Engineer: The target is large ribosomal subunit protein uL18 from Candidatus Berkelbacteria: MTRKNIRKIGVKNKIGQTMRPKLYVFRSNKEIYAQIIDGRSGKILVSASSLKIQDKKNKTQVAKIVGQKLAEKAKEASISQVIFNRRGYKYHGRVAALAEGARQSGLKF

The starting antibody Fv, numbered sequentially along each chain, is: VH: QVQLVQSGAEVKKPGASVKVSCKAFGYDFIDSFLHWVRQAPGQGLEWVGWIDPEFGTTRYAQKFQGRVTMTRDTSISTAYMELSRLRSDDTAVYYCARFRRGEGELRSSWGQGTMVTVSS VL: DIQMTQSPSSVSASVGDRVTIACQASQYSTSPANWYQQRPGKAPQLLIYKTSYLYSGVPSRFSGSGSGTDFTLTINSLQPEDFATYYCQQLDYGALTFGGGTKLEIK

Co-folded model of the target and the binder:
């Protein structure tokens, strides 16, 4: 179902507007991850995670740091604007903190 | 400051492989992408690809897809580019390079280059 | 993905001349263009970033402009040290693309 709908939507949309890179957030109980995916090719452009952050006591602050790191790497790849995809998670807690950190470091969405 | 130090020149026969190293100093190796760019004698600059040292993820220019492999060893802050099935038109200087965008200014740091000569 | 077409491939000019170098991307991108200068045997050095901003230490006789797919480097009042090869470059979604280069030679 979604495969055909995704192809139809992609074909109808102008290159550059709806094919903007997409920011995906993934989380587990212990870790948070973010990726920016090329809307045209589906390839990973930028990744950041909490895996190598030593002090993980404050999960919300850790998520913010991951968002900041993601945005810094996005600048290196000349990515300034993305479409945010929270992957069905509610926009609060760690997901919101990651988004806030990314915006604070200059990523637009 | 930022310094990228590459391995020495290589002479190879057609069909062989070459692996060039690039050791990073002066920044946290995993915090930014490392690019590989080559330049054949008398020719222009040609992008080969990049590696994200944190995750080992890569992107290669279409021309090199299937022949290039980029890896890294984060414990020694070193990236590697391996090019296989060498042919004479792979003769070039191979550079590693880092491009850091701050809020105002692009910064670029280039290794010294590694000459790879492919001859029969 | 993006190809950069640079023209002319070479130009002969005299000290004091004004030279314009053009660069065209094969498809539209919101990414800005950068310009590099390269002397023989040396790594490229950044001149212009974000299409029109001078890198630190670059003389004001260099200027960049453009938008969309069309970008221009202009050198006003050429000096002897400006005879080199110039490259345009885009960094688009992580991929670097260089123009073919313009060799600027003394007439």
């Amino acid at each position: 179902m979604t495969r055909k709908n995704i192809r139809k939507i992609g074909v109808k949309n102008k290159i550059g507007q709806t094919m903007r890179p997409k920011l995906y957030v993934f989380r587990s109980n212990k870790e948070i991850y973010a990726q920016i995916i090329d809307g045209r090719s589906g390839k990973i452009l930028v990744s950041a995670s909490s895996l190598k952050i030593q002090d993980k006591k404050n999960k919300t602050q850790v998520a913010k740091i991951v968002g900041q790191k993601l945005a810094e790497k996005a600048k290196e790849a000349s990515i300034s604007q993305v479409i945010f995809n929270r992957r069905g998670y509610k926009y609060h807690g760690r997901v919101a903190a990651l988004a806030e950190g990314a915006r604070q470091s200059g990523l637009k969405f | 400051q930022v310094q990228l130090v590459q391995s020495g020149a290589e002479v190879k026969k057609p069909g062989a492989s070459v692996k060039v190293s690039c050791k990073a100093f002066g920044y946290d190796f995993i915090d930014s992408f490392l690019h590989w760019v080559r330049q054949a004698p008398g020719q222009g600059l040609e992008w080969v690809g990049w590696i994200d040292p944190e995750f080992g993820t890569t992107r290669y220019a279409q021309k090199f897809q299937g022949r290039v492999t980029m890896t890294r060893d984060t414990s020694i802050s070193t990236a590697y580019m391996e090019l296989s099935r060498l042919r004479s038109d792979d003769t070039a200087v191979y550079y590693c390079a880092r491009f850091r965008r701050g809020e105002g200014e692009l910064r670029s740091s280039w290794g010294q280059g590694t000459m790879v000569t492919v001859s029969s | 993905d993006i190809q950069m077409t640079q023209s002319p491939s070479s130009v002969s000019a005299s000290v004091g001349d004004r030279v314009t170098i053009a660069c065209q991307a094969s498809q539209y991108s919101t990414s800005p263009a950068n310009w590099y200068q390269q002397r023989p045997g040396k790594a490229p050095q950044l001149l212009i970033y974000k299409t029109s901003y001078l890198y630190s230490g670059v003389p004001s006789r260099f200027s960049g402009s453009g938008s969309g797919t069309d970008f221009t480097l202009t050198i006003n009042s050429l000096q002897p040290e400006d005879f080199a090869t110039y490259y345009c470059q885009q960094l688009d979604y992580g991929a670097l693309t260089f123009g073919g280069g313009t060799k600027l030679e003394i007439k």

Analyst: All structures and binding effects here are computed, not measured.

Engineer: Heavy Phe33 hydrogen-bonds through its backbone to target Glu76. Does heavy Phe33Tyr favour binding or disfavour it?

Analyst: Neither, the prediction suggests, so Phe33 stays. Tyrosine bonds to the backbone of target Leu45, apparently trading one hydrogen bond for another.

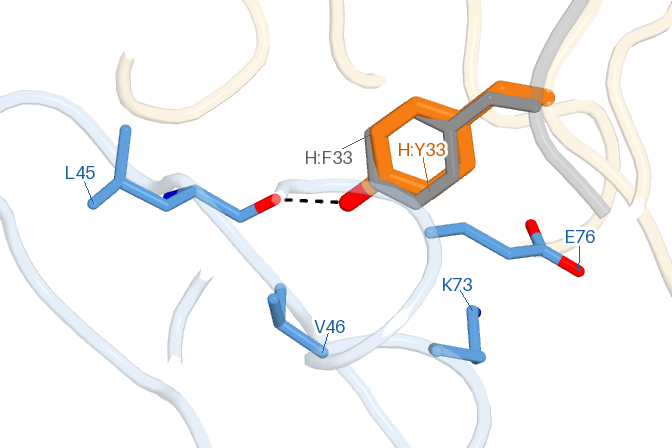
Heavy Phe33Tyr, old side chain gray and new orange, with target Leu45 and Glu76 in blue. These views use one predicted model apiece and draw its polar contacts as dashes; the text follows the consensus of the predictions, so the two can differ.

Engineer: Light Gly94 shares a backbone hydrogen bond with target Ala77. Is light Gly94Met a neutral substitution?

Analyst: No, it's predicted to be highly detrimental. No reliable pose emerges, perhaps because a side chain obstructs the close approach of the backbones.

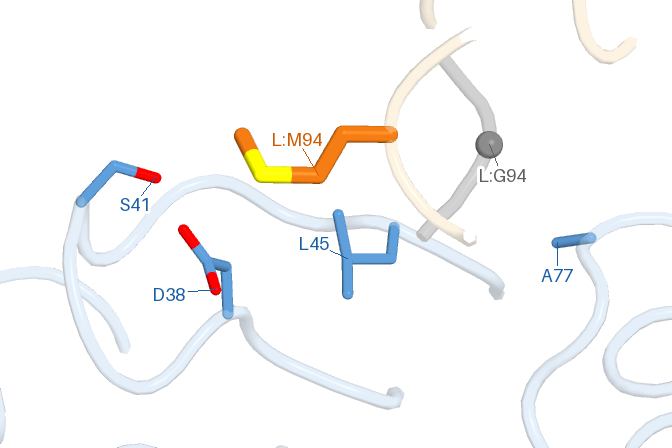
Light Gly94Met with target Asp38, Leu45 and Ala77.

Engineer: Light Asp92 forms a salt bridge with target Arg40. What happens to binding with light Asp92Val?

Analyst: Predicted binding improves, and this becomes the working design. Valine loses the bridge and only grazes target Ala77, so the contacts don't explain the gain.

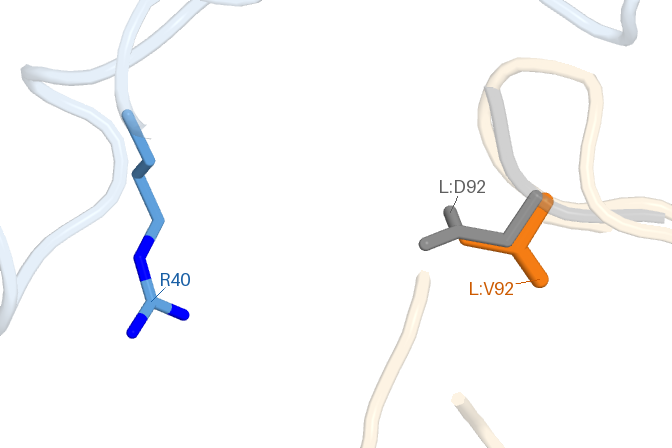
Light Asp92Val with target Arg40.

Engineer: Light Tyr93 rests against target Pro21 and Ile79 and bonds backbone to backbone with target Ala77. If I introduce light Tyr93Glu, does binding go down?

Analyst: Yes, it's expected to drop sharply. Glutamate merely brushes target Ala77 and Ser78. A charged group is probably a poor replacement for a ring on that nonpolar patch.

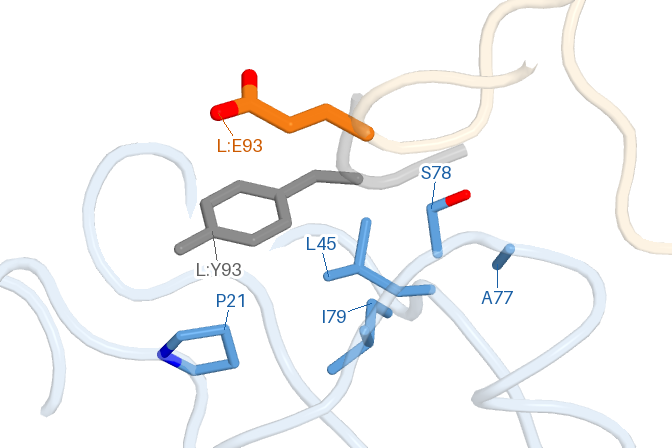
Light Tyr93Glu with target Pro21, Ala77, Ser78 and Ile79.

Engineer: Heavy Phe33 contacts target Lys73 and Glu76, heavy Glu54 pairs with target Lys69 and Lys73, and heavy Phe55 covers target Ser47, Ala48 and Ser49. Changing these and light Tyr93, should we consider heavy Phe33Tyr + Glu54Arg + Phe55Trp + light Tyr93Glu a downgrade?

Analyst: Yes, a large predicted downgrade, without a dependable pose. Arginine may repel the two lysines, but light Tyr93Glu is already damaging alone.

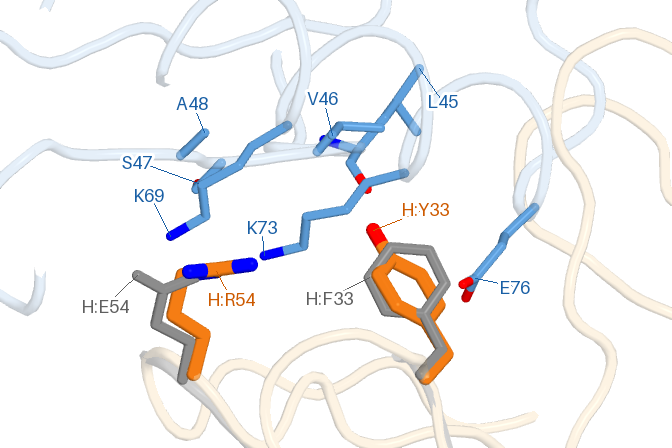
Heavy Phe33Tyr + Glu54Arg, overlaid on the earlier pose, with target Lys69, Lys73 and Glu76.

Engineer: Heavy Phe55Tyr + light Gly94Tyr alters the ring over target Ser47 and the glycine bonded to target Ala77. Is binding diminished?

Analyst: Yes, greatly diminished in the model, and the pose is uncertain. Given the methionine result, losing glycine is the likelier cause.

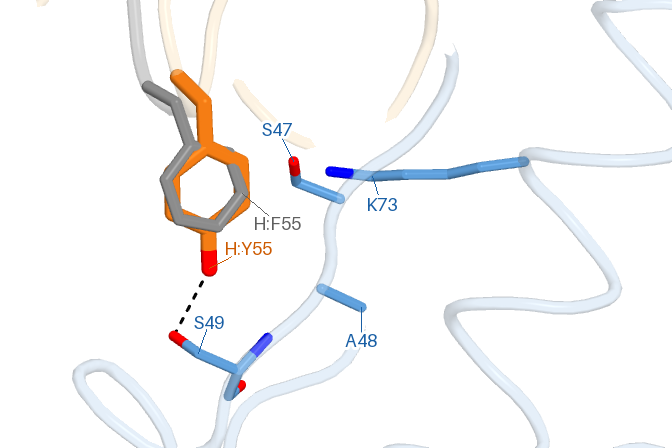
Heavy Phe55Tyr with target Ser47, Ala48 and Ser49.

Engineer: In the light chain, Tyr28 has no stable contact, Ser31 grazes target Ser78, and Tyr93 and Gly94 hold target Ala77. Does light Tyr28Asn + Ser31Arg + Tyr93Asn + Gly94Ile favour binding?

Analyst: It strongly disfavours predicted binding, leaving no credible pose. Replacing both light Tyr93 and Gly94 could suffice, though this round isolates neither.

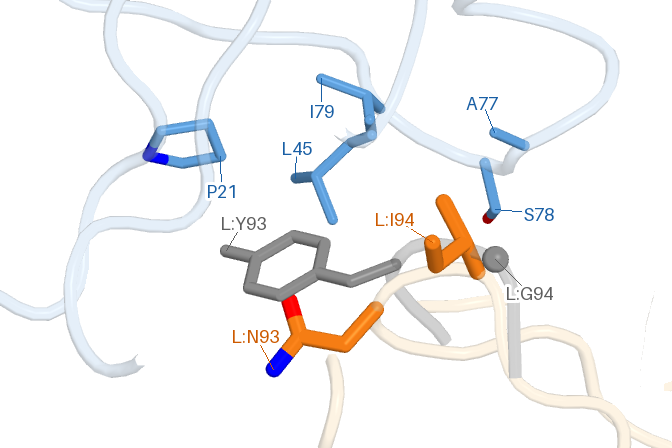
Light Tyr93Asn + Gly94Ile with target Pro21, Ala77 and Ile79.

Engineer: Is heavy Phe55Ser, which removes the ring lying across target Ser47 to Ser49, a neutral change?

Analyst: No, it's computed to be very detrimental, and the binder can't be placed reliably. With its present neighbours, the loop may depend on that ring for support.

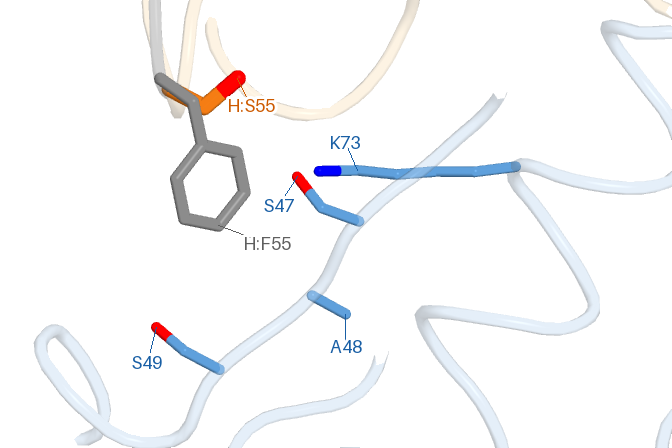
Heavy Phe55Ser with target Ser47, Ala48 and Ser49.

Engineer: Heavy Ile30 leans on target Lys52, and heavy Ser32 hydrogen-bonds to target Glu76. Heavy Trp50 skims target Ile44 and Leu45, as light Val92 does target Ala77. What happens with heavy Ile30Phe + Ser32Tyr + Trp50Tyr + light Val92Thr?

Analyst: Modelled binding gets much weaker, with no settled pose. The new rings at heavy 30 and 32 might crowd the interface, but the four effects can't be separated.

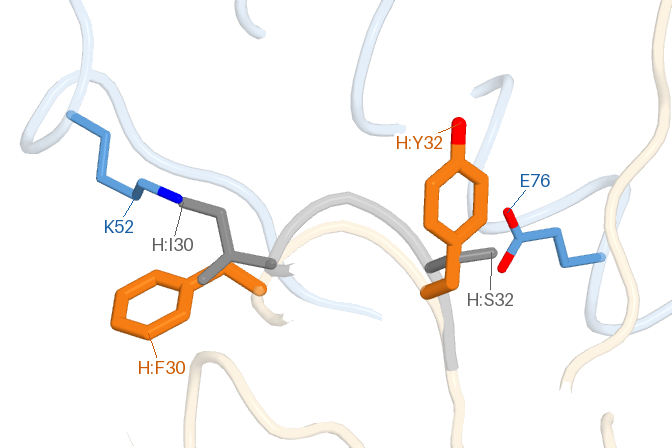
Heavy Ile30Phe + Ser32Tyr with target Lys52 and Glu76.

Engineer: Heavy Glu54 bridges to target Lys69 and Lys73. If I introduce heavy Glu54Asp, does binding go down?

Analyst: No, it's predicted to go up, and the working design adopts it. Aspartate makes a salt bridge and a backbone hydrogen bond with target Lys52, so the shorter acid may fit this lysine cluster better. Heavy Arg100 also settles against target Glu76, though heavy Arg72 now lies near the like-charged target Lys52.

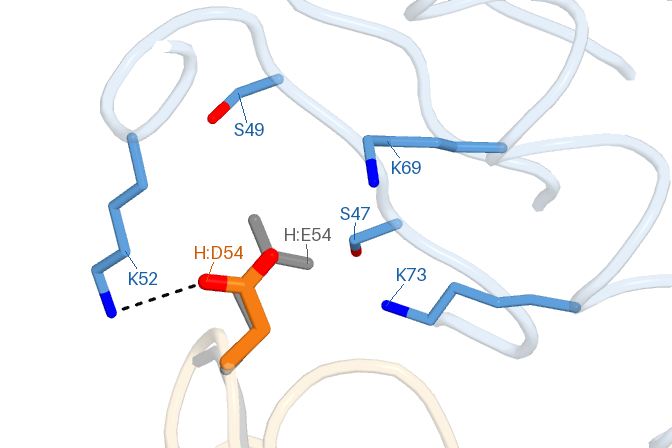
Heavy Glu54Asp with target Lys52, Lys69 and Lys73.

Engineer: In the heavy chain, Phe55 still covers target Ser47 to Ser49, Phe99 grazes target Glu76, and Thr57 and Glu103 lack lasting contacts. Should heavy Phe55Ser + Thr57Val + Phe99Leu + Glu103Ser count as a downgrade?

Analyst: No, a predicted upgrade, and all four carry forward. Heavy Ser55 keeps touching target Ser47 and heavy Val57 meets target Ile44, while heavy Leu99 stays marginal and Ser103 unengaged. Heavy Phe33, Asp52 and Asp54 add contacts with target Ala77, Lys73 and Lys69, respectively. Heavy Asp31 loses its bridge to target Lys69, and heavy Ser32 and Arg100 lose contacts with target Glu76.

Since Phe55Ser alone fares so badly, context evidently matters. The valine's nonpolar contact or the earlier Asp54 may compensate for the ring.

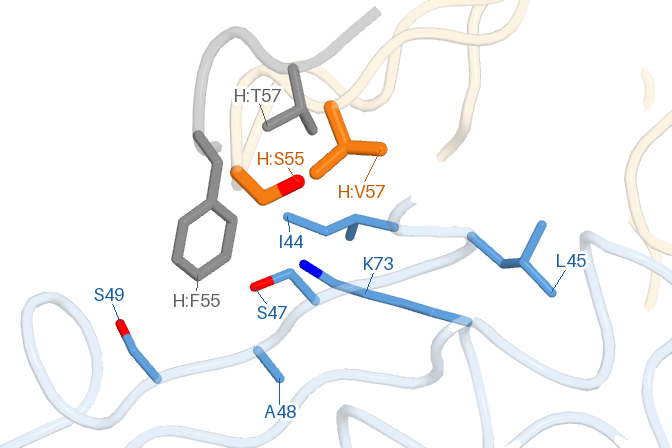
Heavy Phe55Ser + Thr57Val with target Ile44 and Ser47.

Engineer: Heavy Asp31 now just brushes target Glu76. Is binding diminished with heavy Asp31Ser?

Analyst: No, computed binding is about the same, and Asp31 stays. Serine's contact is equally faint, which probably explains the tolerance.

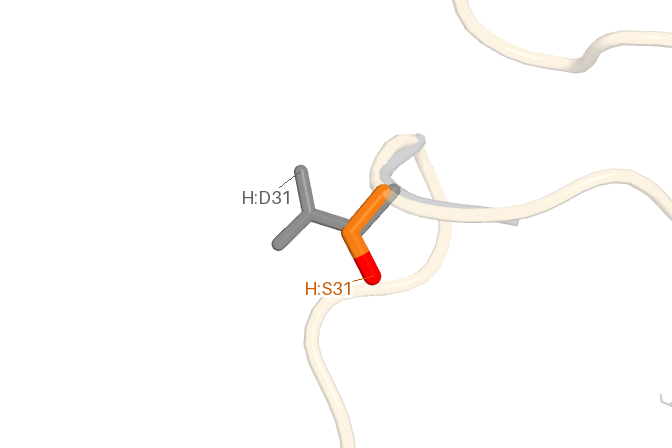
Heavy Asp31Ser, with no target residue near enough to draw.

Engineer: Heavy Trp50 skims target Leu45. Light Leu91 sits against target Ala77 and Ser78, its backbone bonding to the latter. Does heavy Trp50Asn + light Leu91Tyr favour binding or disfavour it?

Analyst: It greatly disfavours it, by prediction. Light Tyr91 keeps that bond and adds one to the backbone of target Glu76, and light Tyr93 gains contacts too. However, heavy Asn50 disengages and heavy Phe33 loses target Lys73. The tryptophan may brace its neighbours, but either substitution could be responsible.

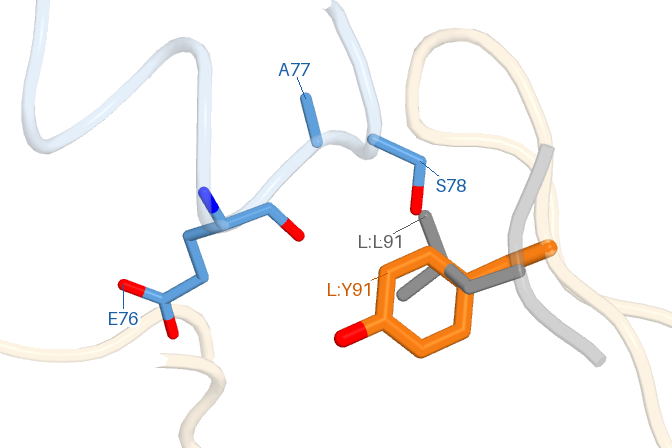
Light Leu91Tyr with target Glu76, Ala77 and Ser78.

Engineer: Heavy Asp52 bridges to target Lys73, heavy Gly102 grazes target Lys75, light Tyr93 rests on target Pro21, and light Gly94 bonds to target Ala77. Is heavy Asp52Glu + Gly102Arg + light Tyr93Met + Gly94Tyr neutral?

Analyst: No, it's expected to be severely detrimental. Heavy Glu52 keeps the bridge, but heavy Arg102 and light Met93 find no stable partner, and heavy Asp54 and Ser55 lose packing. Light Tyr94 reaches target Pro21, Leu45 and Ile79 without the backbone bond, suggesting that its bulk shifts the binder.

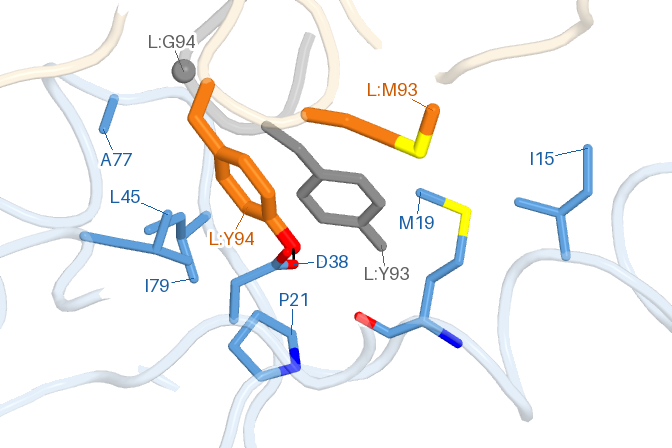
Light Gly94Tyr + Tyr93Met, the old binder overlaid on the new pose, with target Pro21, Leu45, Ala77 and Ile79.

Engineer: Heavy Arg101 bonds to the backbone of target Lys75 and lies against target Glu76, while light Ser31 hydrogen-bonds to target Ser78. What happens with heavy Arg101Ser + light Ser31Thr?

Analyst: Predicted binding improves, and both are kept. Heavy Ser101 disengages, light Thr31 only brushes target Ser78, and light Leu91 loses its packing there, so contacts don't explain it. Removing a positive charge near the target's lysines might help.

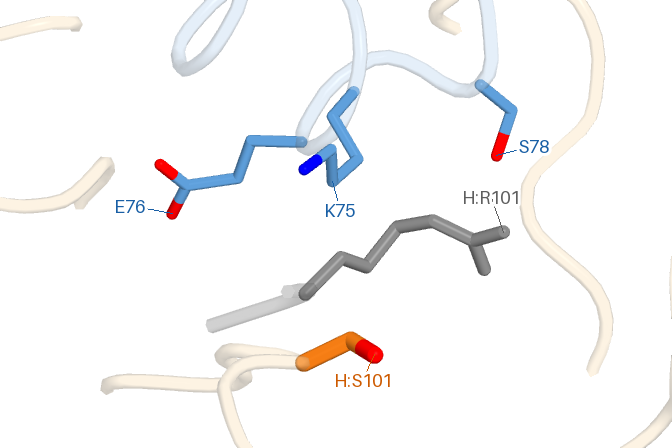
Heavy Arg101Ser with target Lys75, Glu76 and Ser78.

Engineer: Which design is best overall?

Analyst: The one carrying heavy Glu54Asp + Phe55Ser + Thr57Val + Phe99Leu + Arg101Ser + Glu103Ser and light Ser31Thr + Asp92Val. Its interface is confidently modelled, and its predicted binding is far better than at the start: VH: QVQLVQSGAEVKKPGASVKVSCKAFGYDFIDSFLHWVRQAPGQGLEWVGWIDPDSGVTRYAQKFQGRVTMTRDTSISTAYMELSRLRSDDTAVYYCARLRSGSGELRSSWGQGTMVTVSS VL: DIQMTQSPSSVSASVGDRVTIACQASQYSTTPANWYQQRPGKAPQLLIYKTSYLYSGVPSRFSGSGSGTDFTLTINSLQPEDFATYYCQQLVYGALTFGGGTKLEIK

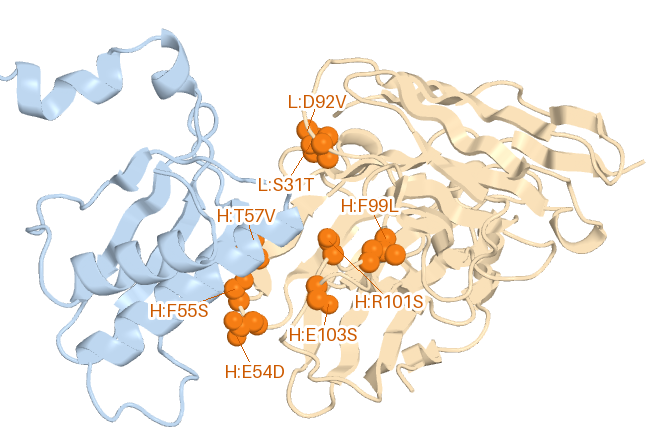
The final complex, target pale blue and binder pale orange, with substituted side chains as orange spheres.

Engineer: What does this target want from a binder?

Analyst: The predictions favour short acids at heavy 52 and 54, facing target Lys52, Lys69 and Lys73, and an aromatic ring at heavy 33 beside target Glu76. In the light chain, they favour Leu91 and Gly94 for backbone bonds to target Ser78 and Ala77. Light Tyr93 covers the nonpolar target Pro21, Leu45 and Ile79 and hydrogen-bonds to target Asp38. Heavy Val57 appears to suit target Ile44, though its effect is never isolated.

They argue against bulk at light 94, losing the ring at light 93, and shrinking heavy 55 without accompanying changes. More tentatively, they discourage adding positive charge near the lysines or replacing heavy Trp50.